The binder covers a patch of a Flavobacteriales restriction endonuclease where a helix lies beside several strands and loops. The helix offers largely nonpolar side chains in the middle of the patch, with charged and polar groups around them. All structures and outcomes here are computed rather than measured: each effect on binding is a prediction from evaluating a modelled interface.

Target sequence: MIQTIENPETVKELLESIVTHLENRGYENIKADHPDYETPTKFIQQNDESELIPDVTARRNGSKYYFEIAQKTDKKDELVSKWKLLATMAHIKNSQFKVFVPHGSMQFTRRILKQNNIDAGVVSI

Starting binder, a 66-residue minibinder: EEELSEEEKLRKEMKRQKNIFEILLNQSKLEEEDEDFSLSEKELKDFIKYQIEKMIKLFAKYVFSQ

Structure prediction before any mutation:
Amino acid sequence: MIQTIENPETVKELLESIVTHLENRGYENIKADHPDYETPTKFIQQNDESELIPDVTARRNGSKYYFEIAQKTDKKDELVSKWKLLATMAHIKNSQFKVFVPHGSMQFTRRILKQNNIDAGVVSI
Amino acid sequence: EEELSEEEKLRKEMKRQKNIFEILLNQSKLEEEDEDFSLSEKELKDFIKYQIEKMIKLFAKYVFSQ
């Protein structure tokens, strides 16, 4: 059975849609955590040196923006930690953190954002 | 029944904020002043103040719940 957004071809199609969405809105220097794109700058966790890589980053009007693709997961604590990190970085940089929400993930995404008070824009895709 | 207590939720959030602080402090050590991915001295100072205020609020919440 094909898992949600774990199919490489489906992930690529979704990512192309997101990149087009951003380009149409004036974003430049778009990077993504996918082999066909330049990798976004990684964050390094200090306790074990593991890496946190934003799904997508881009620049607009001299500011760097952080984006994530919402996917349902049982690893909610890890997701919340990552999203809070990116939201904090966006706050420091006076930009925004936004979440792209594919079909079927909106309720999951809104629950995560509301229950954890994460400051994020939500973009339906 | 397996829901975390308010104290456990606060401790978890404090650990999360400490981890975020450590990650971003390491980012500032990359020594690339004009790089998008590093924090300037001003940004670091603003971040530290923001984190201190947040931790004070969390700690006050914990003490008040006792």

The binder's first helix sets Ile20, Ile23 and Leu24 around target Leu85, while its Lys12, Glu13 and Arg16 form salt bridges nearby. A binder loop passes target Arg59, Lys64 and Lys93, and the second helix meets target Thr88, His91 and Ile92. Every change is made to the binder, and each candidate is built from and compared with the best design so far.

The first candidate combines Arg16Glu with Asp36Glu and underperforms in silico. Binder Arg16 forms a salt bridge with target Asp77 and touches target Val80, and glutamate does neither. Binder Glu36 keeps the bridge to target Arg59 and adds one to target Lys64. An acid near target Asp77 may cost more than this gains, but the two changes cannot be separated.

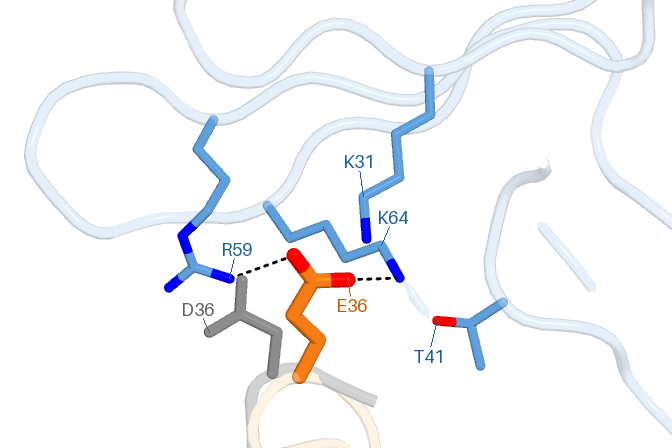
Asp36Glu beside target Arg59 and Lys64, with the old side chain gray, the new one orange and target residues blue. Dashes in these pictures mark polar contacts in a single prediction; the text counts only contacts that most of the models share.

Leu39Phe outperforms the starting design in silico. Leucine at this loop position reaches only target Met89, whereas phenylalanine also lies against target Ile92 and Lys93. The broader ring probably covers more of the helix's nonpolar surface. This candidate becomes the best design so far.

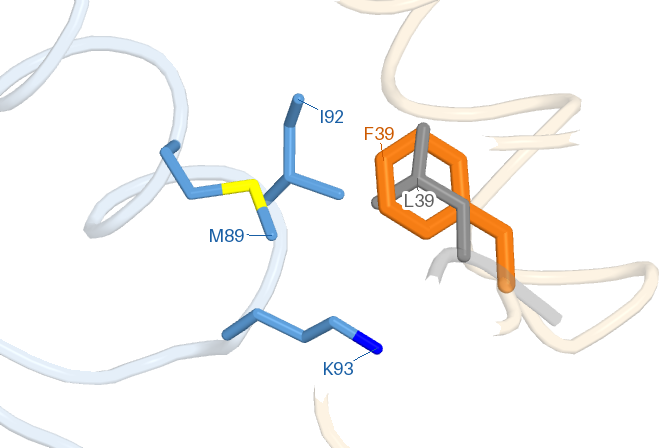
Leu39Phe with target Met89, Ile92 and Lys93.

For Glu43Trp with Tyr50Asp, the predicted effect is negative. On the binder's second helix, tryptophan touches target Met89 and Ile92 but gives up glutamate's salt bridge to target Lys93. The short aspartate only grazes target Thr88 and His91, where tyrosine rests. Either loss could be responsible, and neither change is kept.

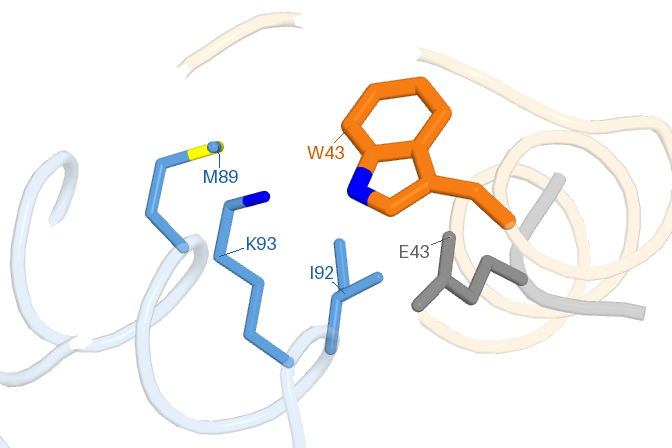
Glu43Trp with target Met89, Ile92 and Lys93.

Arg16His with Phe37Gln performs about the same in silico as the best design so far and is not adopted. Histidine stays against target Val80 and Ser81 but loses the bridge to target Asp77. Glutamine keeps phenylalanine's contact with target Thr41, adds target Phe43, Tyr66 and Met89, and hydrogen-bonds to target Lys64. A loss and a gain may cancel, or both may be small.

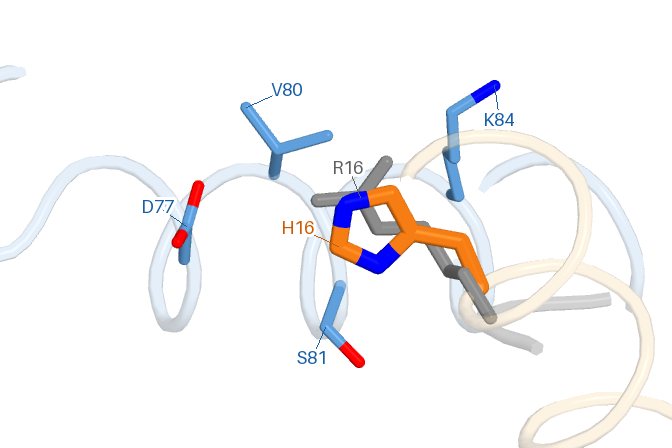
Arg16His among target Asp77, Val80, Ser81 and Lys84.

Pairing Lys12Asn with Glu43Tyr has a negative predicted effect. Asparagine has no lasting contact to replace lysine's bridge to target Asp77, and tyrosine retains target Ile92 but loses the bridge to target Lys93. The binder's Ser38 also loses its backbone hydrogen bond to that lysine. Removing charge pairs at both ends of the target helix is a plausible cause.

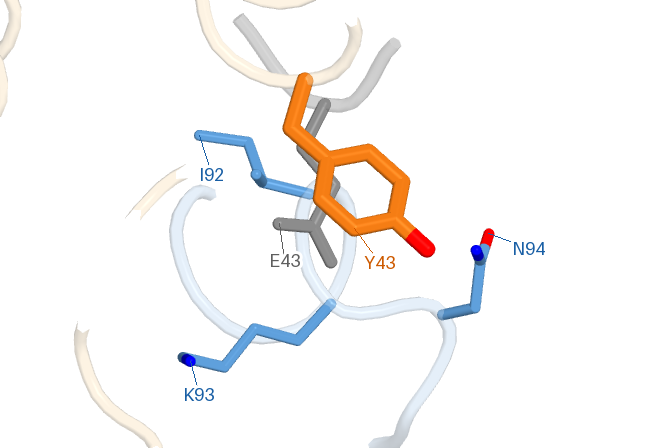
Glu43Tyr near target Ile92, Lys93 and Asn94.

The candidate carrying Glu13Trp and Asn26His underperforms in silico. Tryptophan merely brushes target Lys84, glutamate's salt-bridge partner, and nearby binder Arg16 loses its hold on target Ser81. Further along the first helix, histidine keeps asparagine's contact with target Gln46, hydrogen-bonds to it and reaches target Ile44. These additions apparently do not compensate.

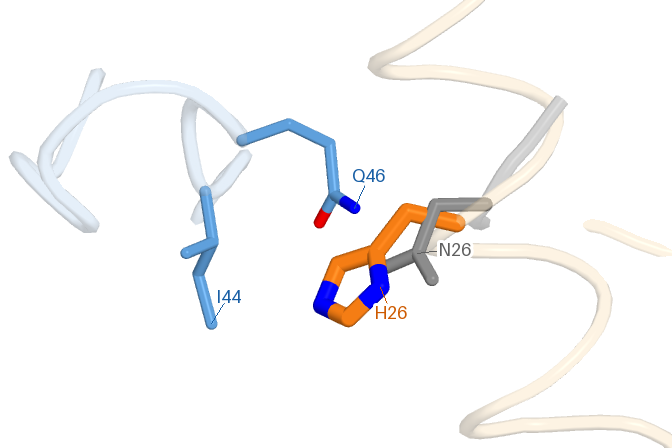
Asn26His beside target Ile44 and Gln46.

On its own, Glu13Asp has a negative predicted effect. Aspartate carries the same charge but is one methylene shorter, and the salt bridge to target Lys84 disappears with no other contact altered. This suggests that reach matters here as well as charge, so Glu13 stays in the binder.

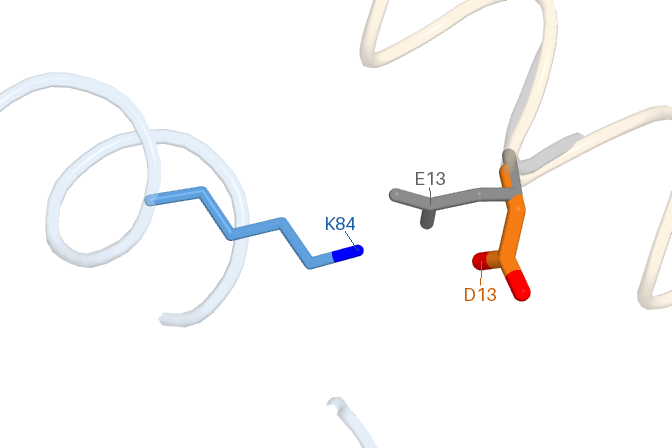
Glu13Asp and target Lys84.

Together, Ile20Val and Phe37His underperform in silico. Valine touches target Lys84, Leu85 and Thr88 just as isoleucine does, and histidine adds target Phe43 and Met89 to the existing contact with target Thr41. The contacts do not explain the result, although the smaller valine may fill its space less snugly.

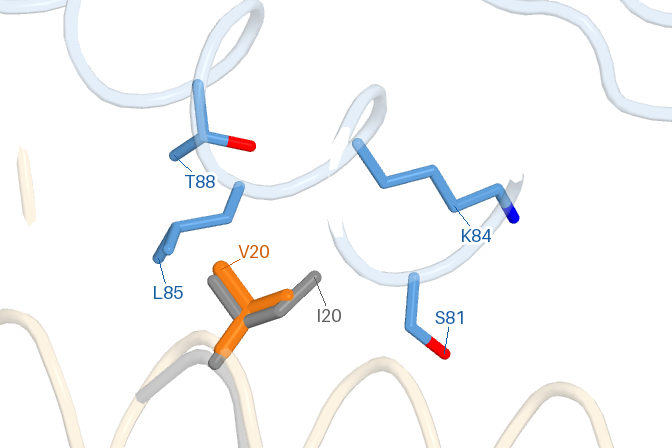
Ile20Val among target Ser81, Lys84, Leu85 and Thr88.

The predicted effect of Phe39Tyr with Glu43Ala is negative. Tyrosine still meets target Met89 and Ile92 but no longer target Lys93, and alanine loses all of glutamate's steady contacts. Tryptophan, tyrosine and alanine at binder position 43 have each removed the bridge to target Lys93 in a candidate that underperforms. That points to the bridge's value, though a second change is always present.

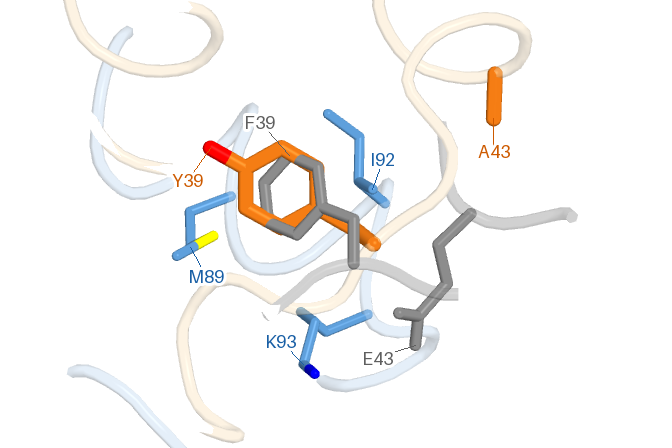
Phe39Tyr and Glu43Ala with target Met89, Ile92 and Lys93.

Tyr50Ile is roughly neutral in silico. Isoleucine keeps tyrosine's contact with target His91 and drops the one with target Thr88, so the aromatic ring appears dispensable. The best design so far still differs from the start only by Leu39Phe.

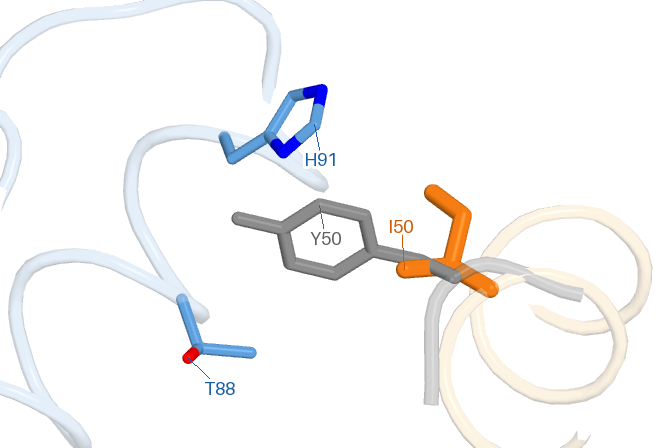
Tyr50Ile beside target Thr88 and His91.

With Asp46Leu and Phe47Leu, the next candidate outperforms the best design so far in silico. Binder Asp46 has no stable partner on the target, but leucine there reaches target Ile92, which binder position 47 continues to touch. Binder Leu24 and Phe37 also gain contact with target Met89. A fuller nonpolar surround for these target residues may explain the gain, and both changes are carried forward.

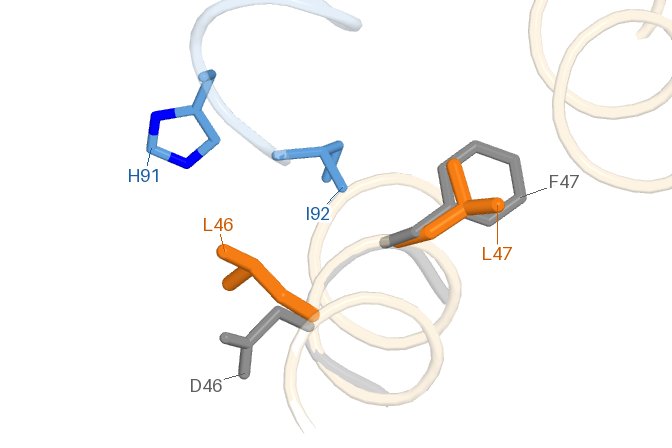
Asp46Leu and Phe47Leu near target His91 and Ile92.

Leu24Tyr with Asp34His underperforms in silico. Leucine sits among target Phe43, Leu85, Thr88 and Met89. Tyrosine hydrogen-bonds to the backbone of target Leu85 but loses target Phe43, and binder Ile20 parts from target Thr88. Histidine makes no lasting contact where aspartate only skims target Thr41. A poor fit of the bulkier, more polar tyrosine seems the likelier cause, though it is not tested alone.

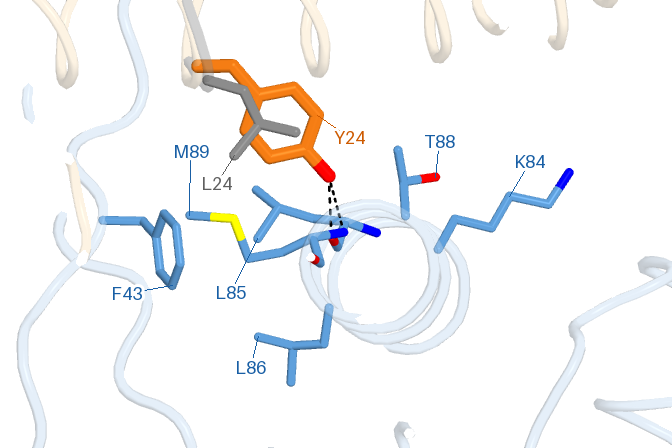
Leu24Tyr among target Phe43, Leu85, Thr88 and Met89.

Ile23Val leaves the prediction essentially unchanged and is not kept. Valine loses isoleucine's contact with target Gln45 but still meets target Phe43 and Leu85, which suggests that these nonpolar neighbours matter more.

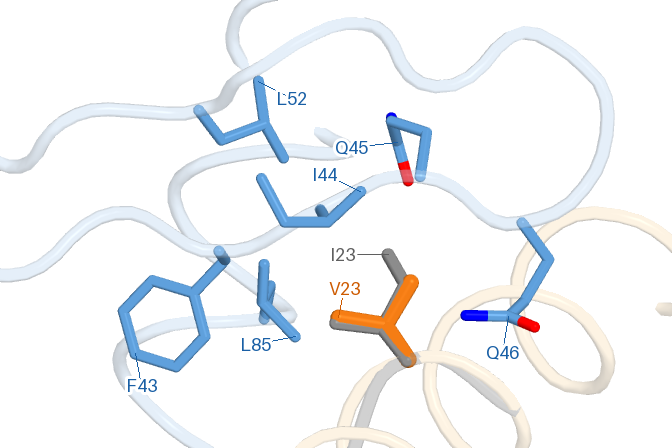
Ile23Val with target Phe43, Gln45 and Leu85.

For Phe37Glu with Ser38Lys, the predicted effect is positive. Glutamate gives up the ring's contacts with target Phe43 and Met89 for a hydrogen bond to target Thr41 and a salt bridge to target Lys64, which binder Asp36 stops bridging. Lysine keeps serine's backbone hydrogen bond to target Lys93. An acid plausibly suits this polar edge, although its contribution is not isolated. Both changes join the best design so far.

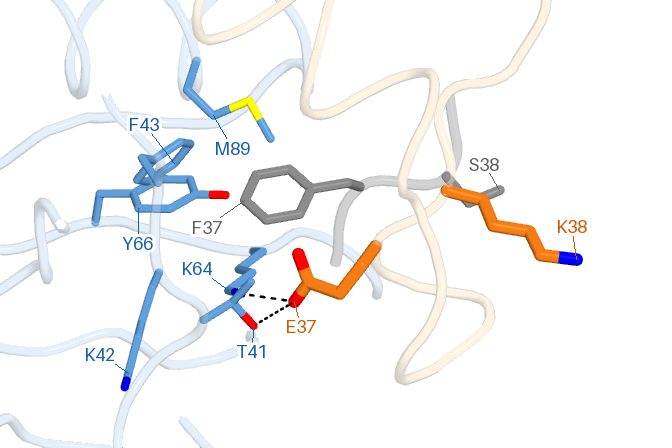
Phe37Glu and Ser38Lys with target Thr41, Phe43, Lys64 and Met89.

Glu22Asp comes out about level in silico. Glutamate scarcely reaches target Gln46, while aspartate settles against it. That contact at the rim seems to add little, and glutamate is retained.

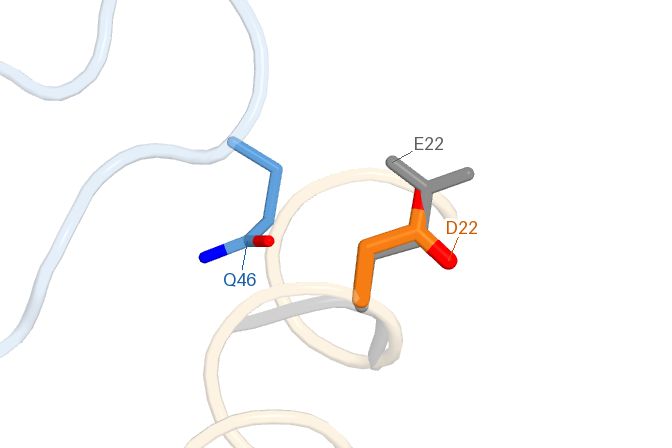
Glu22Asp beside target Gln46.

Combining Asn26Leu and Leu47Ile gives a negative predicted effect. Binder position 26 switches from target Gln46 to target Ile44, and position 47 still touches target Ile92. Elsewhere, binder Leu46 loses target Ile92, and binder Leu24 loses target Phe43 and Thr88. Either change may be disturbing its neighbours' fit, and both are discarded.

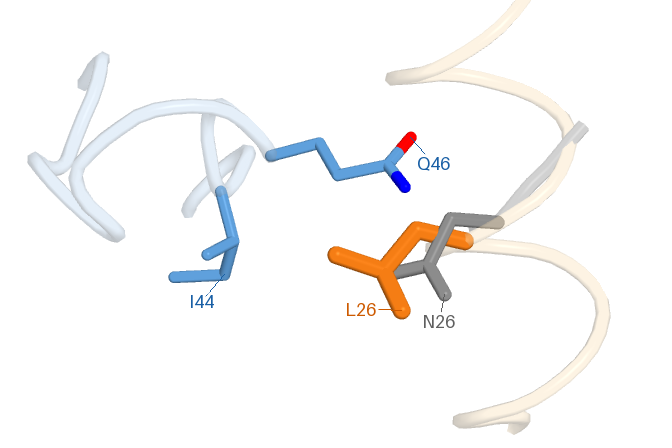
Asn26Leu beside target Ile44 and Gln46.

The best design overall carries Phe37Glu, Ser38Lys, Leu39Phe, Asp46Leu and Phe47Leu. It far outperforms the starting design in silico, and its interface is predicted with confidence.

Final sequence: EEELSEEEKLRKEMKRQKNIFEILLNQSKLEEEDEDEKFSEKELKLLIKYQIEKMIKLFAKYVFSQ

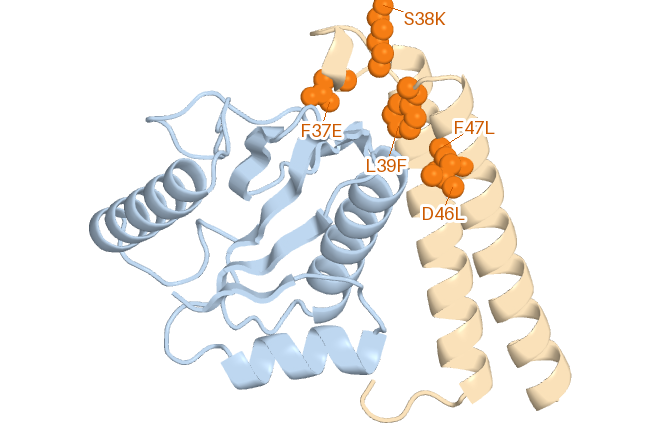
The final complex, with the target pale blue, the binder pale orange and the side chains that differ from the start as orange spheres.

Against this target, the predictions favor a nonpolar centre bordered by matched charges. Aliphatic side chains at binder positions 20, 23 and 24 cover target Leu85 and its neighbours, with valine tolerated at 23. Binder Phe39, Leu46 and Leu47 gather around target Ile92, and Phe39 is the only gain shown by a single change. At binder position 50, either tyrosine or isoleucine serves against target His91.

At the edges, the predictions favor glutamates at binder positions 13, 37 and 43, facing target Lys84, Lys64 and Lys93 respectively, with the most direct evidence at 13. The best design also keeps its Asp36 against target Arg59, its Lys12 and Arg16 against target Asp77, and a backbone hydrogen bond from its position 38 to target Lys93. The clearest thing to avoid is shortening binder Glu13. Paired changes also argue, less firmly, against removing the acid at binder position 43, reversing the charge at 16, shrinking 20, putting tyrosine at 24 or replacing the asparagine at 26.